# A nanobody against a Roseburia methyltransferase domain protein

A helical tyrosine, with its broad aromatic face, is the landmark of this site on a methyltransferase domain protein from Roseburia. Around it lie aliphatic, basic and acidic side chains. All structures and binding outcomes described here come from computational prediction, not measurement.

Target sequence: MRDIQKYTSDYDCMDDPANRFETEYQVVYRRKKVLEELKRYQHDTILEVGCGLDSYVNYITEFKKAVVVEPSPKFAEKAKNELDKDGRVTVICSTLEKAVKMLEHQTFDFIIVSGLLNEIEEPVDFLKSIKRLCKNCHTVIHVNVANADSVHRLWAVEMGLIKNPCEASERNKKFQQTILESAEEGAIEILDMGSYFLKPFSHKQMMQCIEQGILTETLIDGLDKMVKYFPEYGSEIYINYRMK

Starting nanobody: QVQLQESGGGLVQAGGSLRLSCAASGGTRSLKTTGWFRQAPGKEREFVAASIGIYGLEYYADSVRGRFTISRDNAKNTVYLEMNSLKPEDTAVYYCAASKKPLGIRRFKKNVDFWGQGTQVTVSS

Predicted starting complex, target first:
């Protein structure tokens, strides 16, 4: 995990238009996609890895047990306060890697790894922790991450604003590539993958257009629907997979 | 300013049906969470139903699940509450409620941005 204090503070800065867009739009369309994919699979027992300011458990009513693992004390406390009256839910203030011993004797139907992979310093260790929590071939893992090939980055290259995608995009490509290689080797099965929420401009530019009335709610919803014509170029990618 | 106007309340016999409407006007942004609360005389206001359109989610209080259905007509900016198999304990003033954010039920109960004036529903035995 990258610096937990920085991770926590990045979510709180509402003076930055990019942070406002992330909070008010990107998180909303990310949650839409996670909930859509969760509905496709059995999810009586759920593990959420990293919940930020708003746990997915707040949006799921049909489950028997949910565990939320959140390394930020501030975010974990907020999730505990919202969820502690639901006896089906446990919130653990920890990194996943440290929590594995507490969790490895439990069975999970569905594991959510959403908006987290940019914060992981040691992706191999993280994936090993996920593997230890998958006791059979039933558990579905949903992971999402920023798309290095998002239309806004490709467009910025063509406009001469940047030479190539940023370094953070390379780390996200490495996660995606590691999962695809594991599937080719027969260690995992990819159930589905794709992208969502077509974003033609940077977070800052999107928010400026919204605040100036140039991008309406209808146009933004339309951009999300247009991803079906541009399936590789949405702002974020997802992979649903399970162990073989 | 966003205004919410309920209609469709009235008197109905137990076992009957009634449909409430909530028309939204004003403002330039769509409402992301809409719902219904009710308050019987001498009791606290309680949650009845809510809808978060972008997530395709509908929530119901246990006391109304299976009998009430929330729906939305986005072209008319109107939210409906279809109430079937009505019971005397459903008697209350029903309030339309909304938020500009797509809130889960735990947050919506605490973070209503706009309230309607209320419409009386009376269920006679």
């Amino acid at each position: 995990m990258r610096d937990i204090q920085k991770y926590t503070s990045d979510y709180d800065c509402m003076d930055d238009p990019a942070n406002r867009f992330e909070t008010e739009y990107q998180v909303v369309y990310r949650r839409k996609k996670v909930l859509e994919e969760l509905k496709r699979y059995q999810h009586d027992t759920i593990l959420e890895v990293g919940c930020g300011l708003d746990s997915y458990v707040n949006y799921i009513t049909e489950f028997k047990k949910a565990v939320v693992v959140e390394p930020s004390p501030k975010f974990a406390e907020k999730a505990k306060n919202e969820l502690d009256k639901d006896g089906r839910v446990t919130v653990i203030c920890s990194t996943l890697e440290k929590a594995v011993k507490m969790l490895e004797h439990q069975t999970f139907d569905f594991i959510i790894v959403s908006g987290l992979l940019n914060e992981i310093e040691e992706p191999v260790d993280f994936l090993k922790s996920i593997k230890r929590l998958c006791k059979n071939c039933h558990t579905v893992i949903h992971v999402n991450v920023a798309n290095a090939d998002s239309v806004h980055r490709l467009w910025a290259v063509e406009m001469g604003l940047i030479k190539n995608p940023c370094e953070a995009s390379e780390r996200n490509k490495k996660f995606q590539q590691t999962i695809l290689e594991s599937a080719e080797e027969g260690a995992i099965e990819i159930l589905d993958m794709g992208s969502y929420f077509l974003k033609p401009f940077s977070h800052k530019q999107m928010m400026q257009c919204i605040e100036q009335g140039i991008l309406t709610e209808t146009l933004i919803d339309g951009l999300d629907k247009m991803v079906k014509y541009f399936p590789e170029y949405g702002s974020e990618i997802y992979i649903n997979y399970r162990m073989k | 300013q966003v205004q919410l106007q309920e209609s469709g309340g009235g008197l109905v016999q137990a076992g009957g049906s009634l449909r409430l409407s909530c028309a939204a006007s004003g403002g330039t942004r769509s409402l992301k969470t809409t719902g219904w609360f009710r308050q019987a005389p001498g009791k606290e206001r309680e949650f009845v139903a809510a809808s978060i359109g972008i997530y395709g989610l509908e929530y119901y209080a246990d006391s109304v699940r299976g009998r009430f259905t929330i729906s939305r007509d986005n072209a008319k900016n109107t939210v409906y509450l279809e109430m079937n198999s009505l019971k005397p304990e459903d008697t209350a003033v029903y309030y339309c409620a909304a938020s500009k954010k797509p809130l889960g039920i735990r947050r919506f109960k605490k973070n209503v941005d706009f309230w309607g004036q209320g419409t009386q529903v009376t269920v006679s035995s």

Residues are numbered sequentially along each chain, without an antibody scheme. Substitutions are always in the binder, and each trial is compared with the baseline, the best design so far.

## Around target Tyr59

The first trial, Gly104Pro in CDR3, is predicted to improve binding. Glycine only grazes target Asn58 and Tyr59, whereas proline rests against both. Its ring probably adds contact surface while stiffening the loop. Pro104 joins the baseline.

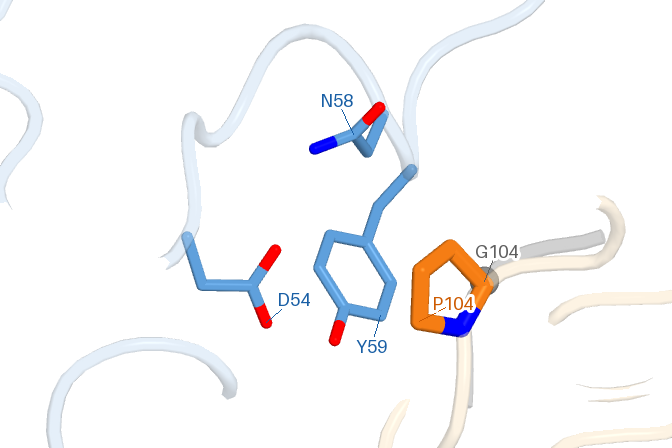
Gly104Pro beside target Asn58 and Tyr59, with the old side chain gray, the new one orange and target residues blue. Only one of the repeated predictions is pictured each time, with dashes for its possible hydrogen bonds; a bond that most other predictions lack is treated as absent in the text.

Leu57Thr, in CDR2, brings a large predicted loss. Leucine lies against target Tyr59, and threonine is shorter and more polar, but the variant cannot be placed reliably enough to show what changes. Leu57 stays.

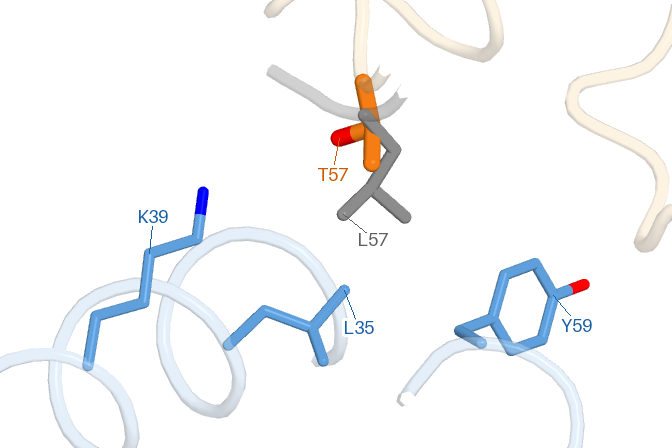
Leu57Thr overlaid on the baseline pose, with target Leu35, Lys39 and Tyr59.

Ile54Val/Leu57Phe is expected to reduce affinity sharply. In CDR2, Val54 keeps isoleucine's contacts with target Val28 and Tyr29 but loses target Lys32. Phe57 still meets target Tyr59 and also reaches Leu35 and Lys39. Either substitution could be responsible, and neither is kept.

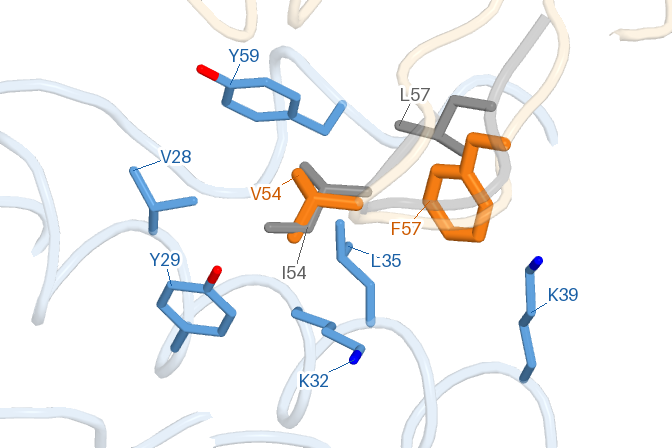
Ile54Val/Leu57Phe among target Val28, Tyr29, Lys32, Leu35, Lys39 and Tyr59.

Arg29Ile/Pro104Leu is predicted to impair binding severely. It removes both a CDR1 arginine that hydrogen-bonds to target Thr218 and the proline ring against target Asn58 and Tyr59. No dependable complex emerges, and the two effects cannot be separated. The pair is dropped.

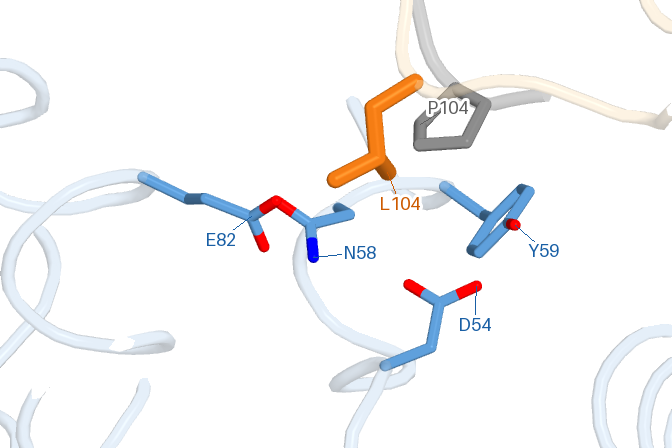
Pro104Leu overlaid on the baseline pose, with target Asn58 and Tyr59.

## The helix from target Val28 to Lys39, and the site's edges

Tyr55Ile/Leu103Val is expected to hurt badly. In CDR2, Tyr55 nestles among target Val28, Arg31, Lys32, Leu35 and Tyr59, hydrogen-bonding to Arg31 and the Val28 backbone. Leu103 in CDR3 merely brushes target Tyr59. Losing the ring and hydroxyl is the likelier cause, though the paired change and an uncertain pose leave this unproven. Both originals remain.

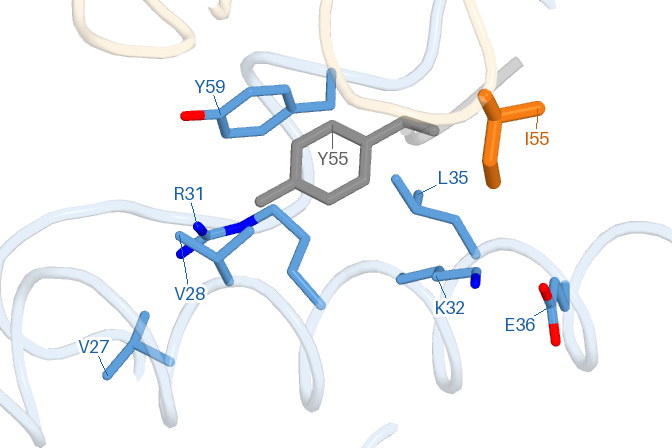
Tyr55Ile overlaid on the baseline pose, with target Val28, Arg31, Lys32, Leu35 and Tyr59.

Ser30Met/Tyr59Ile leaves predicted binding about the same. Met30 in CDR1 skims target Glu217, where serine had no lasting partner. Ile59 gives up the binder tyrosine's contact with target Thr61, while binder Arg106 gains a hydrogen bond to target Asn58. These changes may offset one another, and the baseline stands.

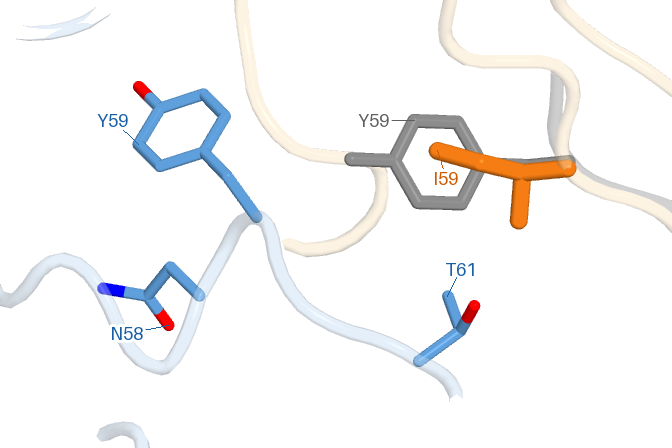
Binder Tyr59Ile near target Asn58, Tyr59 and Thr61.

For Tyr55Pro/Gly56Ile, the predicted loss is large. Proline cannot supply the tyrosine's reach or side-chain hydrogen bonds, and isoleucine replaces a flexible glycine that lightly touches target Lys39. Either could distort CDR2, although there is no trustworthy pose to inspect. Neither is retained.

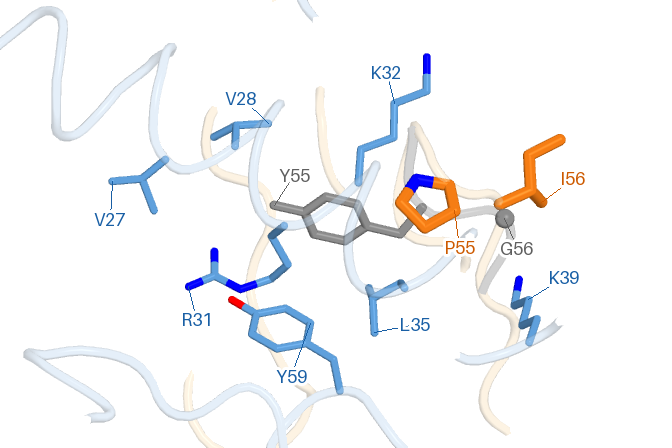
Tyr55Pro/Gly56Ile overlaid on the baseline pose, with target Val28, Arg31, Leu35 and Lys39.

## Target Asp54, Glu82 and the neighboring Tyr59 surface

Arg106Val, in CDR3, is expected to reduce affinity greatly. Arginine leans on target Glu82 and hydrogen-bonds to its backbone, a bond that valine's side chain cannot make. The variant's placement is too uncertain to establish this as the cause. Arg106 stays.

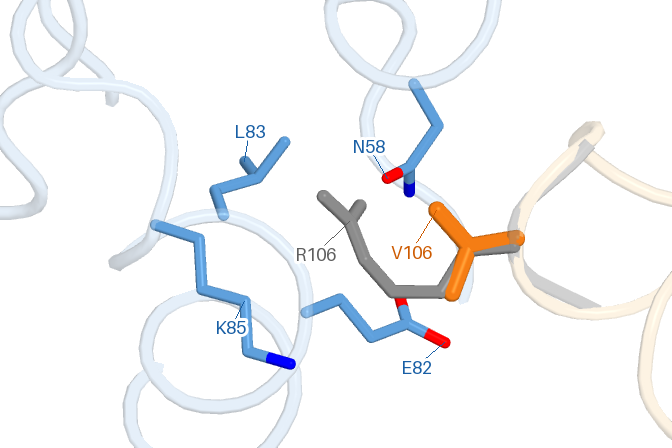
Arg106Val overlaid on the baseline pose, with target Asn58 and Glu82.

Pro104Ile is predicted to impair binding heavily. Proline's fit against target Asn58 and Tyr59 gives way to an unresolved binding mode, and the substitution is discarded. Isoleucine is also nonpolar, so proline's compact shape or backbone restraint probably matters more than hydrophobicity alone.

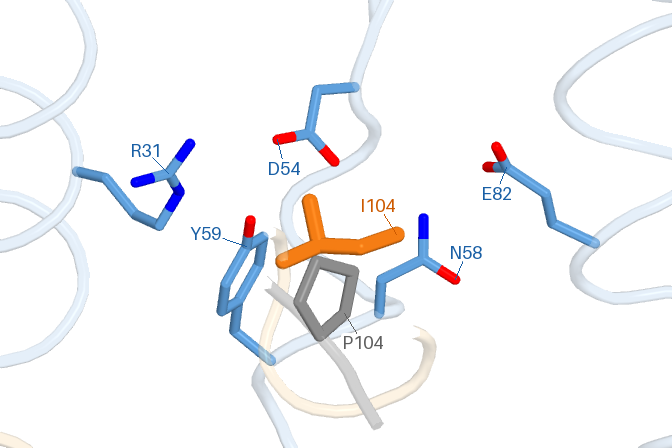
Pro104Ile near target Asp54, Asn58 and Tyr59.

A large predicted loss follows Leu57Val. Like threonine, valine is shorter than the leucine lying against target Tyr59, and it too yields no reliable pose. Added polarity therefore seems insufficient to explain the threonine result in this setting. The baseline is unchanged.

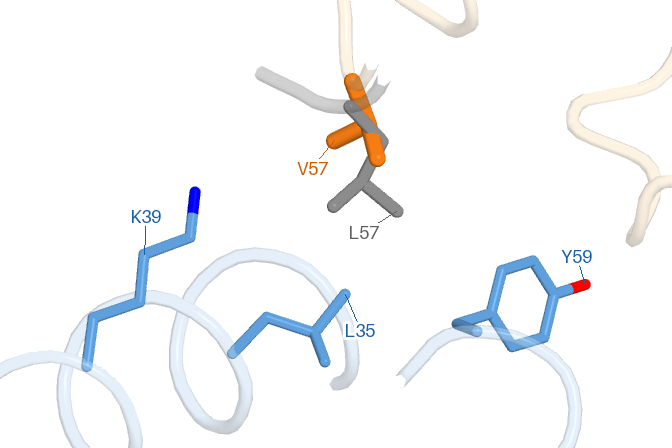
Leu57Val overlaid on the baseline pose, with target Leu35, Lys39 and Tyr59.

Arg107Leu, in CDR3, is expected to hurt considerably. Arginine forms salt bridges with target Asp54 and Glu82, despite the like charge of target Lys78 nearby. Leucine offers these acids no countercharge, which plausibly explains why the model finds no settled complex. It is not adopted.

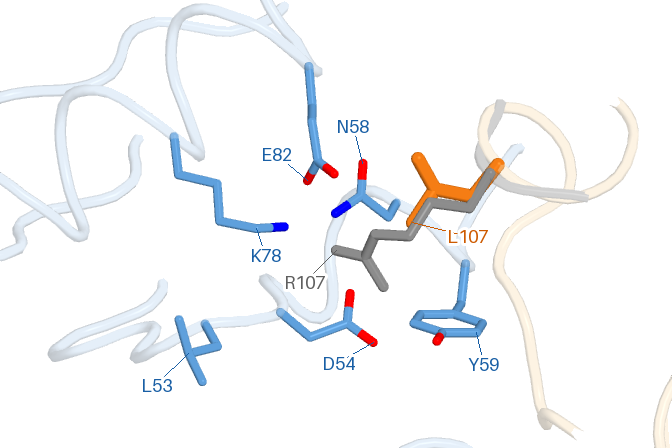
Arg107Leu overlaid on the baseline pose, with target Asp54, Lys78 and Glu82.

Arg107Tyr is predicted to impair binding markedly. Tyrosine has bulk and a hydroxyl but cannot replace the salt bridges to target Asp54 and Glu82, and its pose is also unreliable. Together, these two trials suggest a need for positive charge, and Arg107 remains.

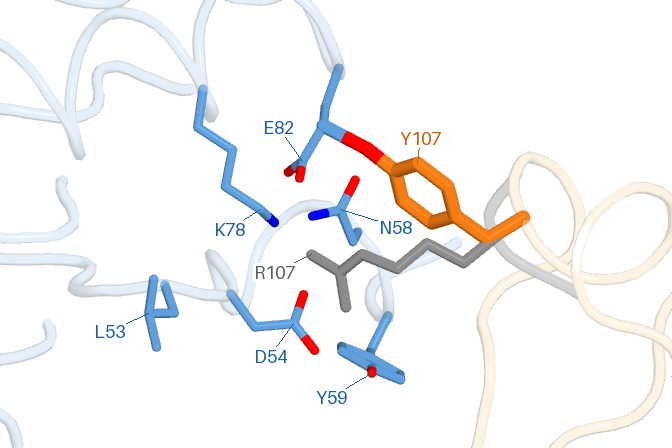
Arg107Tyr near target Asp54, Lys78 and Glu82.

## From target Lys39 to Asn58 and Tyr59

Gly56Asp is expected to enhance affinity. Where glycine only brushes target Lys39, aspartate hydrogen-bonds to it through its own backbone. A negative charge near lysine may also be favorable, though no salt bridge appears. Asp56 enters the baseline.

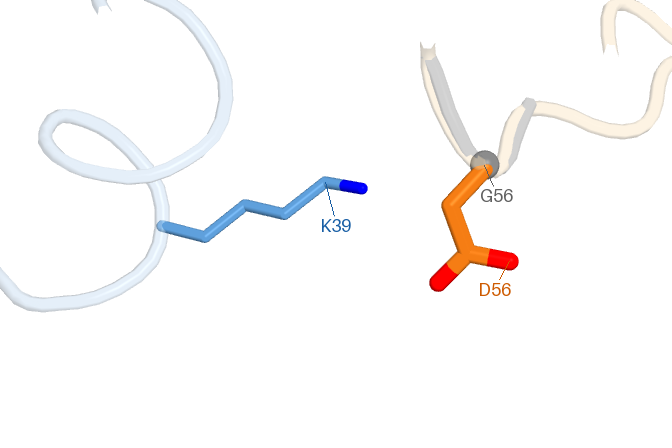
Gly56Asp beside target Lys39.

Leu57Thr/Arg106Val produces a predicted gain. Thr57 preserves leucine's contact with target Tyr59 and adds a hydrogen bond to that residue's backbone, while binder Tyr59 gains one to the backbone of target Asn58. Val106 sits against target Glu82, giving up arginine's bond to the Glu82 backbone and its salt bridge in this baseline with target Asp86. Both substitutions are carried forward.

Each alone caused a large predicted loss before Asp56 was present. The reversal could reflect their pairing, the new aspartate or both, and the trials do not distinguish these possibilities.

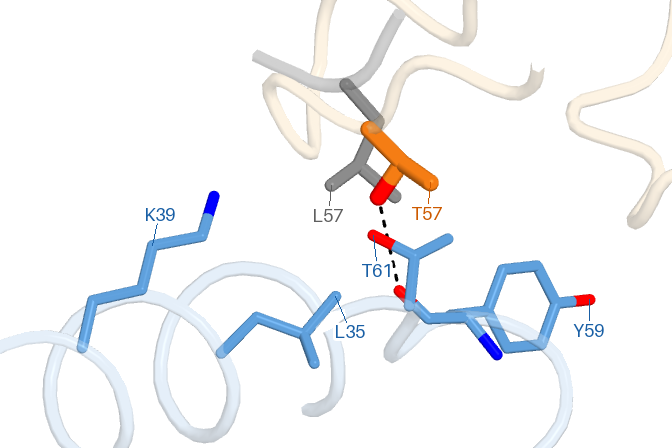
Leu57Thr with target Leu35, Lys39, Tyr59 and Thr61.

Ile52Ser, in CDR2, is expected to reduce affinity steeply. Isoleucine presses against target Tyr59, whereas the small, polar serine holds no lasting contact. The pose shifts, and binder Tyr55 and Tyr59 lose their hydrogen bonds to the backbones of target Val28 and Asn58, respectively. Ile52 seems to brace its neighbors and is kept.

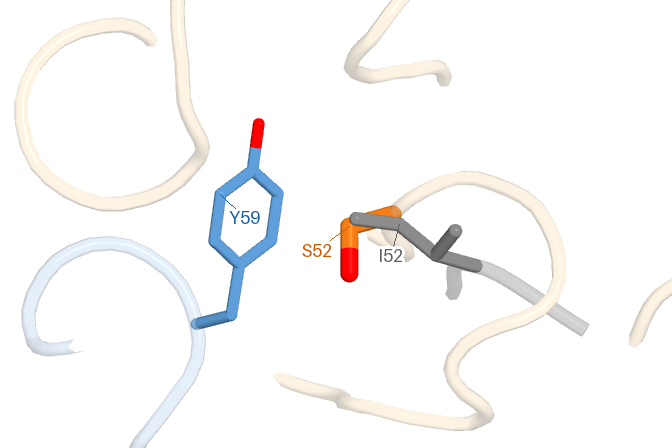
Ile52Ser beside target Tyr59.

The reversion Pro104Gly is expected to hurt. Contact with target Asn58 and Tyr59 becomes faint again, and binder Thr57 loses its hydrogen bond to the target Tyr59 backbone. Binder Arg107 gains contact with target Asp54 and a bond to the Leu53 backbone, apparently too little to compensate. Proline stays, now favored over glycine in two settings.

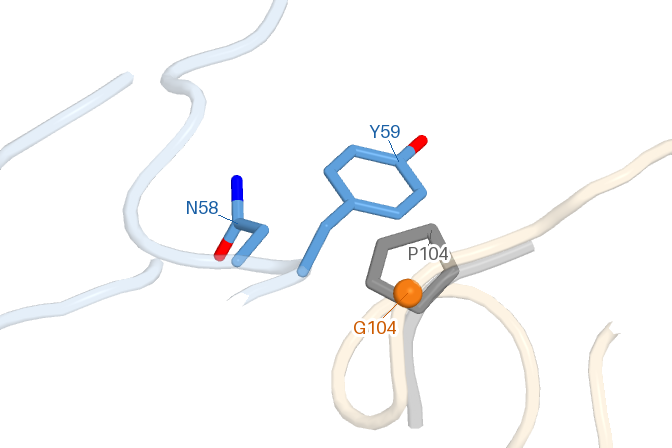
Pro104Gly beside target Asn58 and Tyr59.

Ile52Phe incurs a large predicted loss. Phenylalanine still contacts target Tyr59, but the hydrogen bond to that residue's backbone passes from binder Thr57 to binder Tyr59. This exchange does not clearly explain so large an effect. With serine also disfavored, the position may need isoleucine's intermediate size and branched shape. The baseline holds.

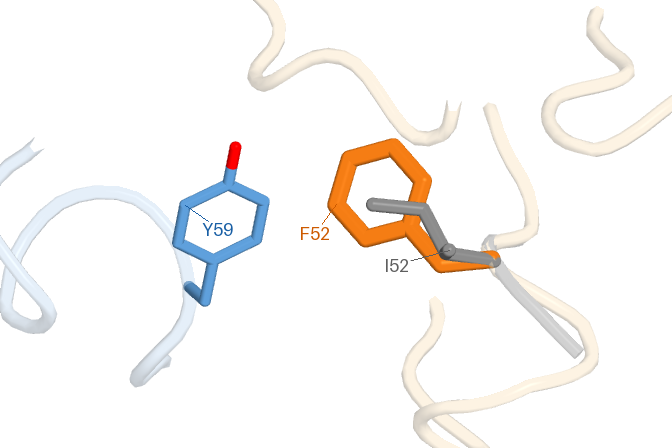
Ile52Phe beside target Tyr59.

## The interface as a whole

The best design carries Gly56Asp/Leu57Thr/Gly104Pro/Arg106Val. It shows a large predicted gain over the start, and its interface is modelled with confidence.

Final nanobody: QVQLQESGGGLVQAGGSLRLSCAASGGTRSLKTTGWFRQAPGKEREFVAASIGIYDTEYYADSVRGRFTISRDNAKNTVYLEMNSLKPEDTAVYYCAASKKPLPIVRFKKNVDFWGQGTQVTVSS

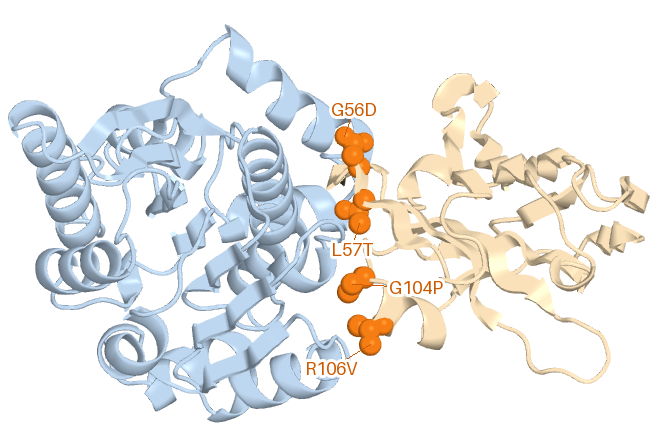
The final complex, with the target pale blue, the binder pale orange and side chains that differ from the start as orange spheres.

The predictions favor a close fit around target Tyr59, with a medium-sized aliphatic side chain at binder position 52 and proline at 104. They favor arginine at 107 for target Asp54 and Glu82, and aspartate at 56 beside target Lys39. Thr57 and Val106 are supported only together and alongside Asp56.

Along the target's Val28 helix, binder Ile54 and Tyr55 supply nonpolar contact and, through the tyrosine, hydrogen bonds. Both seem worth preserving, although they were replaced only in paired substitutions. Binder Lys32, which forms a salt bridge with target Glu217, and Pro102, against target Val28, are untested.

The predictions argue against serine or phenylalanine at 52, glycine or isoleucine at 104, and uncharged replacements at 107. They also caution against changing 57 or 106 without considering the rest of the interface.